# Design review: a minibinder for 4a-hydroxytetrahydrobiopterin dehydratase

A helical leucine near the N terminus of the target, 4a-hydroxytetrahydrobiopterin dehydratase, defines this site, with nonpolar side chains from an 80-residue minibinder gathered around it. All structures and binding effects here are computed, and none has been tested experimentally.

Target sequence: MLMNLAEISKRMQRLKGWALEQNSIEKIFEFSSFKRAINFVNQVADIAENKEHHPDMIISYRIVRLSLSTHSEKTVTEKDFEVAEEIDKISL

Starting binder: DEEEVEVSEKELVEEFREFAKEQDPEKAKKVTPKKVANFFKKIVPDAKFEGGTYTMPKSVWKVLKLILSNNESYLEALVQ

Computed backbone of the complex, before any changes:
């Protein structure tokens, strides 16, 4: 259930620009327009629904901040990394 | 991989107690060398223990310090 720390470190190295916090992994995305930011958010929503695991999202105009954690575990789990890895595949 | 760090068992127990005390003083009393060893075996398997000293990759050490500073689930795993 809890991830070992070498696995966390390894998964973080594979991600593109995500930051590890105490209980979450987070990334800020900036877009050239509000509509492109919303299109990205909709793609994230598709991933989250498919994985049945949803990030917190803060949308400020053309900036989107994503935060992934597993509330039942009060920390990051493999599910958070699985979603983040799929988000990183979105063509920007 | 990257450089490694060395931390004595005594220093680790003290650091873990300080982290636990800030969140739950009663859990800090449960932090012992044996609890730290059991935690490392399961959660930090990359760490090597020799001569009273733990050796691990610096990247793993940074994750350890971050998570234990404010992560209730890993703190609970430490003291169980």
């Amino acid at each position: 259930m809890l991830m070992n720390l070498a696995e966390i470190s390894k998964r973080m190295q594979r991600l593109k620009g995500w930051a590890l916090e105490q209980n979450s992994i987070e990334k800020i995305f900036e877009f050239s327009s509000f509509k492109r930011a919303i299109n990205f958010v909709n793609q994230v929503a598709d991933i989250a629904e498919n994985k049945e695991h949803h990030p917190d999202m803060i949308i400020s105009y053309r900036i989107v901040r994503l935060s992934l954690s597993t509330h039942s575990e009060k920390t990051v789990t493999e599910k958070d990394f699985e979603v983040a890895e799929e988000i990183d595949k979105i063509s920007l | 991989d990257e450089e490694e760090v060395e931390v004595s068992e005594k220093e680790l127990v003290e650091e873990f107690r300080e982290f636990a005390k800030e969140q739950d003083p009663e859990k800090a009393k449960k932090v012992t060398p044996k609890k730290v060893a059991n935690f490392f075996k399961k959660i930090v398997p990359d760490a090597k223990f020799e001569g009273g000293t733990y050796t691990m990759p610096k990247s793993v050490w940074k994750v350890l310090k971050l998570i234990l500073s404010n992560n209730e689930s890993y703190l609970e795993a430490l003291v169980q």

That leucine is target L5, initially surrounded by binder I43, V44, V63, L64 and Y74. The binder's helix 4 also crosses the target strand at L20 and E21, while its helix 5 meets the target loop from E73 to T75. Every swap is made in the binder, on the running best, beginning with the starting design.

## L66→H and S73→P

In helix 4, L66 rests against target L20, E21 and Q22. In helix 5, S73 hydrogen-bonds to the backbone of target E73. With both swaps applied, predicted binding is reduced, and the mutant is dropped.

H66 bonds to the backbone of target L20 but leaves Q22, while P73 trades the serine's bond for packing against target K74 and T75. These contacts do not reveal which exchange is costly.

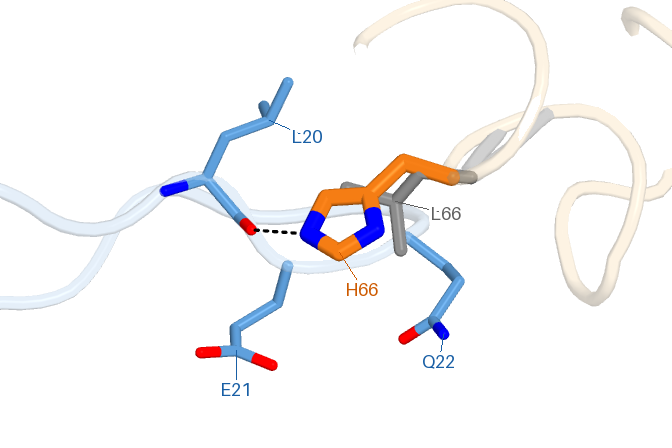
L66→H, with the old side chain in gray, the new one in orange, and target L20, E21 and Q22 in blue. The close-ups each come from a single predicted structure, whose polar contacts are dashed; the text counts only contacts that most of the models share.

## I43→H and S59→A

I43, in helix 3, touches target L2 and L5 and shares a backbone hydrogen bond with L5. S59, in helix 4, hydrogen-bonds to target S9. This mutant is expected to bind less tightly than the running best.

H43 retains the backbone bond but no longer packs against target L5, and A59 has no hydroxyl to offer target S9. Either loss could contribute.

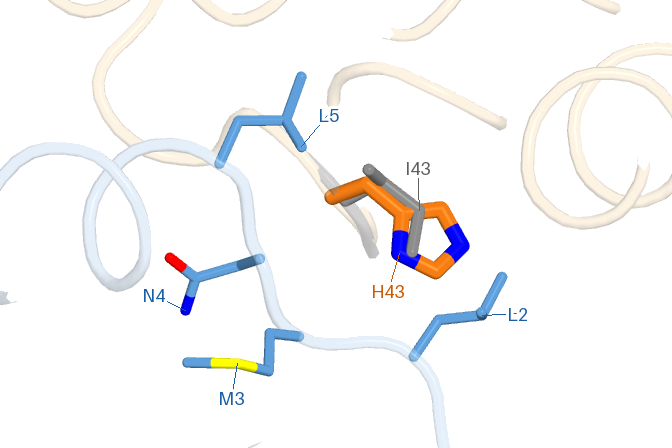
I43→H beside target L2, M3, N4 and L5.

## S59→A, V60→T and L66→H

Along helix 4, S59 bonds to target S9, V60 touches target A6, and L66 covers target L20 through Q22. Against the target, this mutant is predicted to perform far worse than the running best.

H66 bonds to the backbone of target L20 and E21, but A59 and T60 only graze the target helix, and binder E72 loses its salt bridge to target K74. Loosening several points together probably outweighs the new bonds.

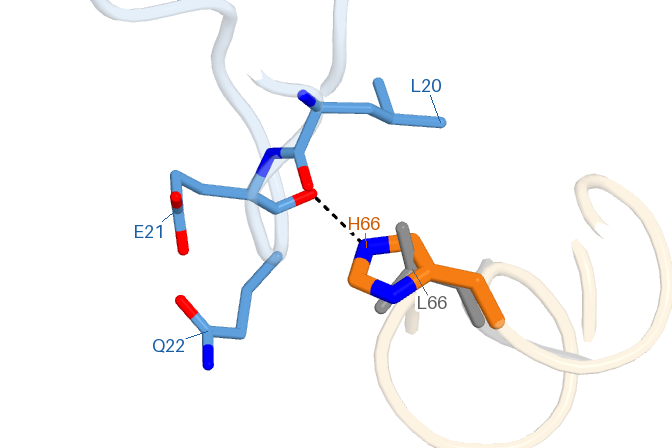
L66→H alongside target L20, E21 and Q22.

## I43→N, D46→L and N71→L

I43 packs against target L2 and L5, and loop residue D46 skims target A6. N71, in the loop after helix 4, hydrogen-bonds to target N23, T75 and the Q22 backbone. With these swaps applied, modeled binding is greatly reduced.

L46 reaches target A6, and L71 touches target L20, N23, T75 and V76. However, N43 keeps only its backbone bond, position 71 loses its hydrogen bonds, and binder S59 releases target S9. The added packing seems insufficient compensation.

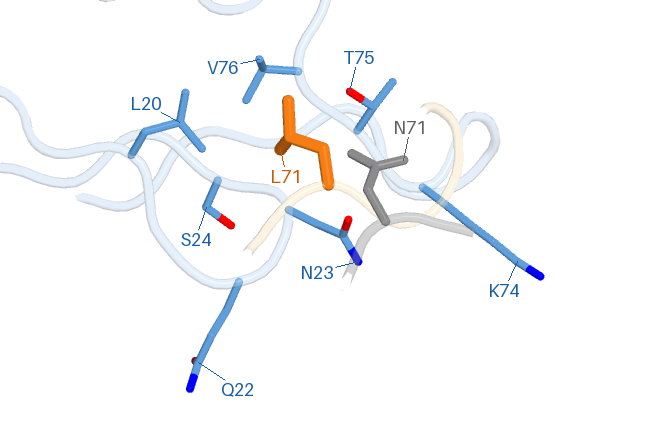
N71→L among target L20, Q22, N23, T75 and V76.

## K42→R and S73→P

K42, in helix 3, only brushes target N4, while S73 bonds to the backbone of target E73. The mutant is expected to bind more tightly than the running best, and both swaps carry forward.

R42 remains peripheral, and P73 lies against target K74 and T75. Proline may steady the beginning of helix 5, although its contribution cannot be separated from the arginine's.

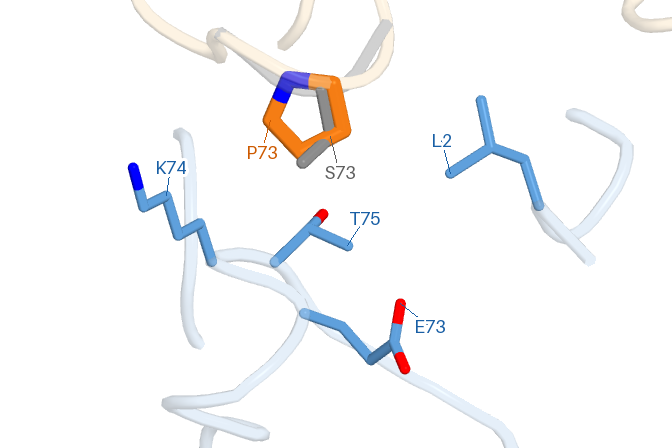
S73→P near target L2, E73, K74 and T75.

## L66→H and N70→F

L66 spans target L20 through Q22. N70, a turn further along helix 4, touches target Q22 and bonds through its backbone to target N23. Against the target, the pair performs far worse than the running best in the prediction.

H66 bonds to the backbone of target E21 and Q22, while F70 keeps the Q22 contact without the N23 bond. A bulky ring may fit this polar loop poorly.

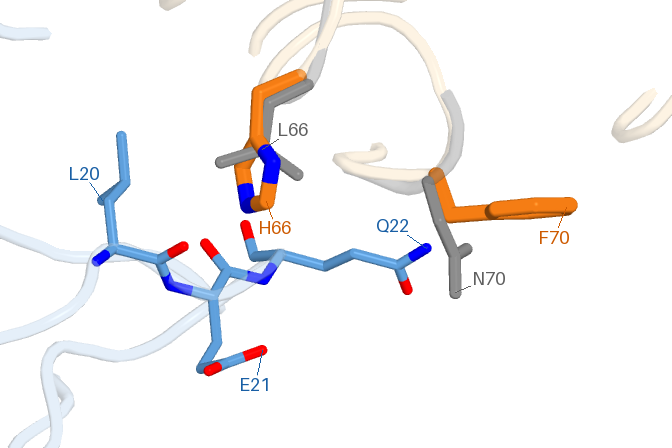
L66→H and N70→F facing target L20, E21 and Q22.

## E2→N, P45→V and P73→H

In the binder's loops, E2 grazes target Q13 and P45 rests on target N4. P73 touches target K74 and T75. With all three swaps applied, predicted binding falls sharply.

Binder N2 has no lasting contact, and V45 still meets target N4. H73 touches target L2 and K74 and bonds to the E73 backbone, but both it and binder Y74 lose target T75. Helix 5 may be less well seated.

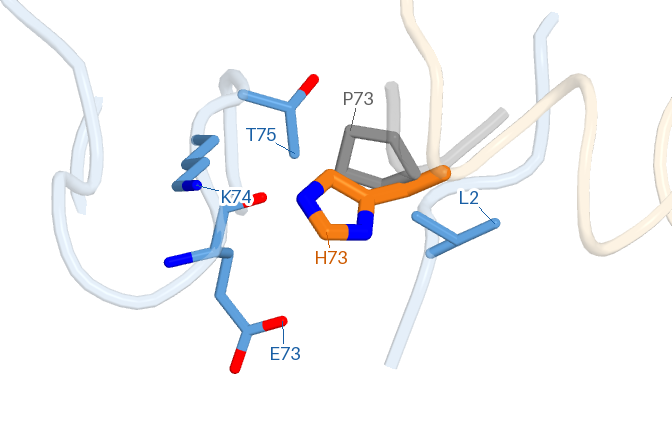
P73→H beside target L2, E73, K74 and T75.

## L66→M, I67→R and N71→Y

L66 covers the target strand, its helix 4 neighbor I67 lightly touches target L5, I8 and Q22, and N71 bonds to target Q22, N23 and T75. This mutant is expected to bind much less tightly than the running best.

No reliable bound arrangement emerges, so the new contacts are unknown. A charge near nonpolar target residues, or crowding by the tyrosine, could be responsible.

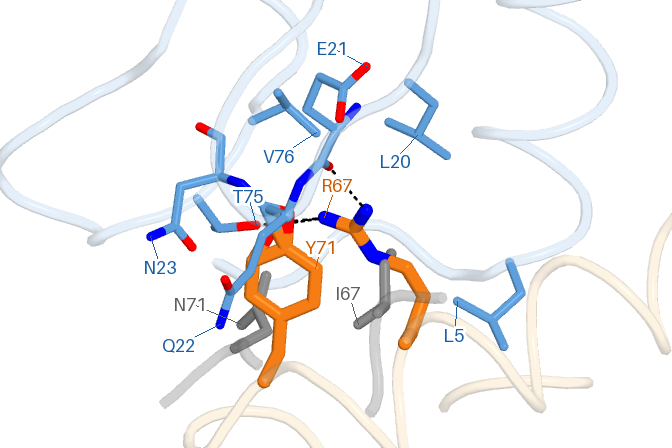
N71→Y and I67→R with target L5, L20, Q22, N23 and T75.

## I43→M, N70→Y and Y74→I

I43 touches target L2 and L5, and N70 meets target Q22 and N23. Y74, in helix 5, packs against target L2, L5 and T75 and bonds to the M3 backbone. Against the target, this mutant's computed performance is far below that of the running best.

M43 loses its packing against target L5, Y70 makes only glancing contact, and I74 finds no stable partner. Uncovering target L5 from two sides is a plausible cause.

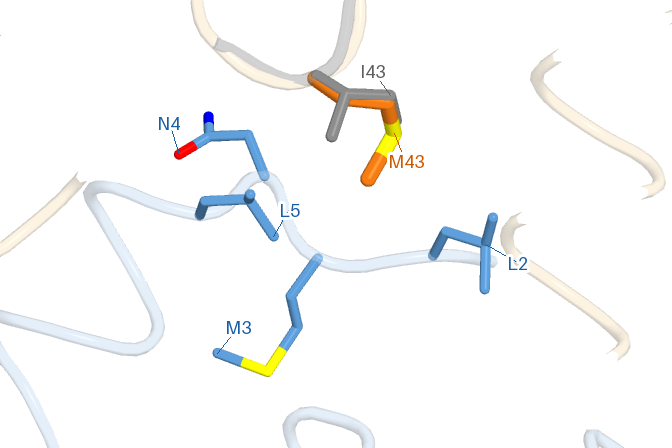
I43→M next to target L2, M3, N4 and L5.

## E2→D, R42→Y and Y74→F

E2 and R42 skim target Q13 and N4, respectively, while Y74 combines ring packing with its bond to target M3. With these swaps applied, binding is predicted to weaken.

D2 makes no sustained contact, and Y42 stays marginal. F74 keeps target L2 and L5 but loses T75 and the M3 bond, suggesting a role for the tyrosine hydroxyl, though that swap is not isolated.

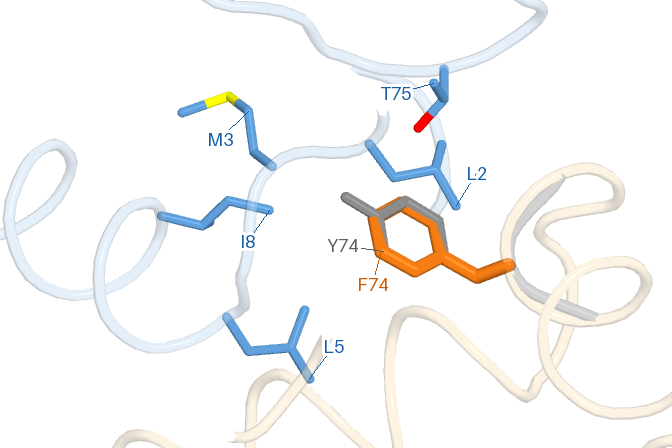
Y74→F among target L2, M3, L5, I8 and T75.

## I43→H, P45→S and I67→M

I43 lies against target L2 and L5, P45 rests on target N4, and I67 scarcely reaches target L5, I8 and Q22. The mutant is expected to bind more tightly, and it becomes the running best.

H43 and S45 both hydrogen-bond to target N4, and M67 extends to target L20. Binder F39 now packs against target L5 as binder H43 and V44 cease to, and binder S59 adds a bond to target Q13. Better polar pairing and methionine's longer reach may share the credit.

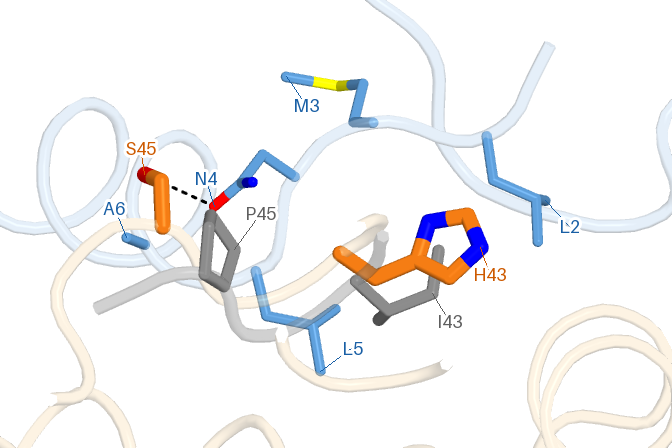
I43→H and P45→S along target L2 through A6.

## M67→R, E72→K and P73→E

M67 touches target L20. In helix 5, E72 forms a salt bridge with target K74, which P73 also contacts. Against the target, this mutant is predicted to fare far worse than the running best.

R67 bonds to target T75 and the E21 and Q22 backbone, but brings a charge beside target L5 and L20. K72 loses the salt bridge, and the new glutamate touches target L2 and K74. Burying one positive charge and placing another near target K74 probably costs more than the bonds return.

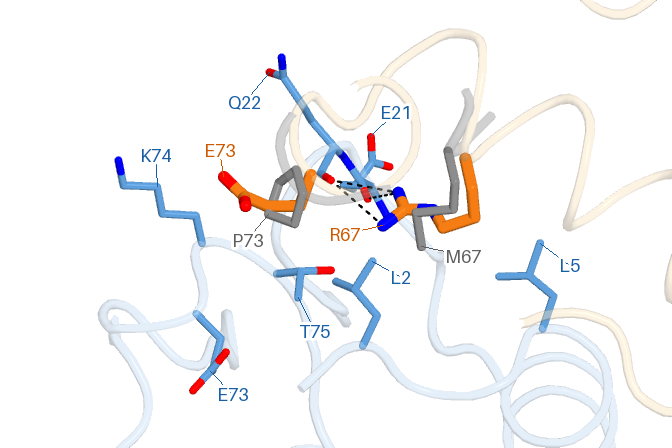
M67→R and P73→E with target L2, L5, E21, Q22, K74 and T75.

## H43→V, P73→W and Y74→W

H43 contacts target L2, N4 and L5, P73 touches target K74, and Y74 holds target L2, M3 and L5. With these swaps applied, computed binding is much reduced.

V43 restores packing against target L5, and W73 meets target L2 and T75, but W74 has no persistent contact. The larger ring may not fit the space that tyrosine occupies.

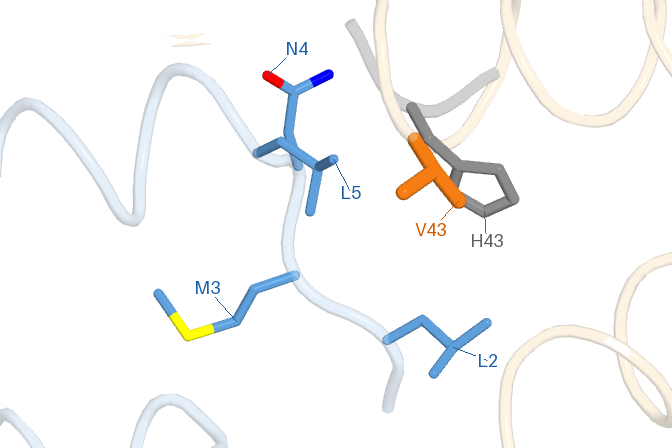
H43→V beside target L2, M3, N4 and L5.

## S59→A, K65→L and N70→F

Within helix 4, S59 bonds to target S9 and Q13, K65 has no regular target partner, and N70 touches target Q22. This mutant is expected to bind less tightly than the running best.

L65 remains unengaged, and F70 still touches target Q22. A59 forfeits the serine's bonds, a likely cost, although binder F39 also slips off target L5.

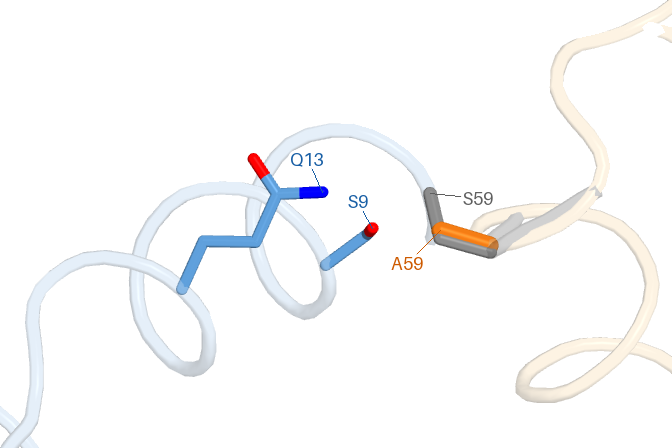
S59→A opposite target S9 and Q13.

## V60→T, L66→H and N71→S

V60 touches target A6, L66 covers target L20 through Q22, and N71 bonds to target Q22, N23 and T75. Against the target, this mutant is predicted to outperform the running best, and it takes its place.

T60 makes only light contact, and S71 keeps just the bond to target T75. H66 preserves the leucine's packing and bonds to the backbone of target Q22, while binder M67 gains target L5 and I8. The smaller serine may let helix 4 settle closer. Since H66 also appears in mutants predicted to be weaker, its value seems to depend on its neighbors.

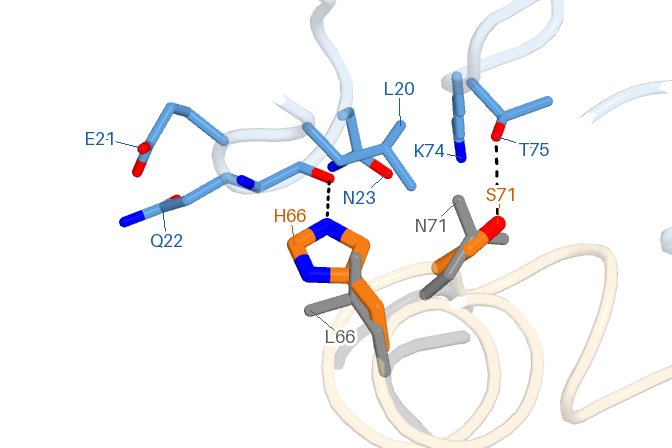
L66→H and N71→S near target L20 through N23, K74 and T75.

## S45→H and S71→L

These loop serines form hydrogen bonds, S45 with target N4 and S71 with target T75. With both swaps applied, predicted binding is reduced, so neither is kept.

H45 maintains the bonds to target N4. L71 touches target N23 but cannot bond to target T75, which binder P73 also leaves. The weakened hold on that threonine is the likelier explanation.

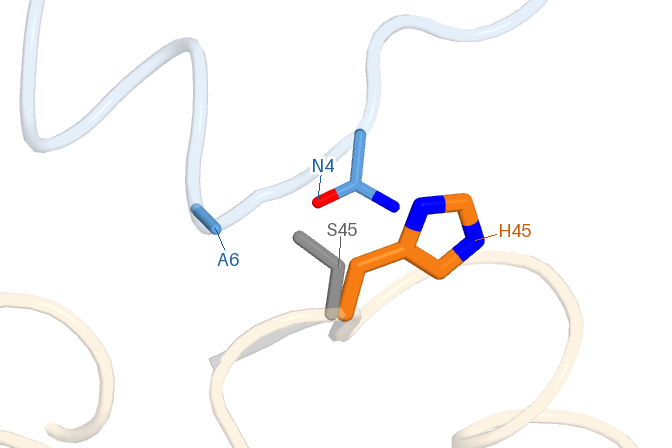
S45→H beside target N4 and A6.

## The resulting design

The overall best carries K42→R, I43→H, P45→S, V60→T, L66→H, I67→M, N71→S and S73→P. It is predicted to bind far better than the starting design, and its interface is modeled with confidence.

Final binder: DEEEVEVSEKELVEEFREFAKEQDPEKAKKVTPKKVANFFKRHVSDAKFEGGTYTMPKSTWKVLKHMLSNSEPYLEALVQ

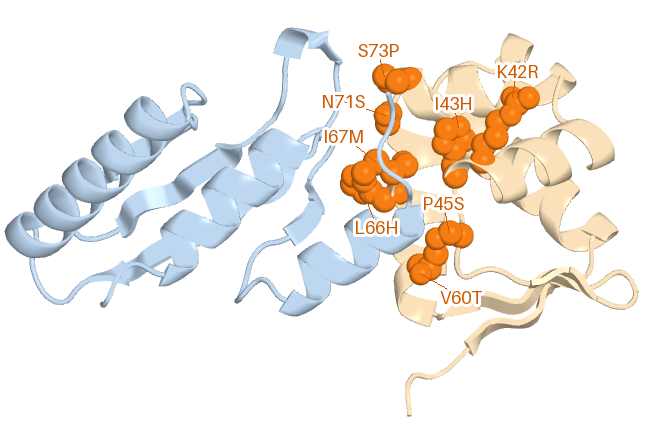
The final complex, with the target in pale blue, the binder in pale orange, and side chains that differ from the start as orange spheres.

## What this target wants

The predictions favor a nonpolar cover over target L5, I8 and L20, supplied by binder F39, V63, L64, a flexible M67 and Y74. Tyrosine appears best suited to position 74 because it also bonds to the backbone of target M3.

Around that core, they favor small hydrogen-bonding side chains: S45 for target N4, S59 for target S9 and Q13, and S71 for target T75. Binder position 43 supplies a backbone bond to target L5, N70 meets target Q22 and N23, and acidic E72 pairs with target K74. Binder H43, H66 and P73 are favored only in certain combinations.

The predictions disfavor mutants with arginine at binder position 67, alanine at 59, aromatic rings at 70, leucine or tyrosine at 71, lysine at 72, or a replacement for Y74. No swap is tested alone, so these preferences are inferences from groups of changes.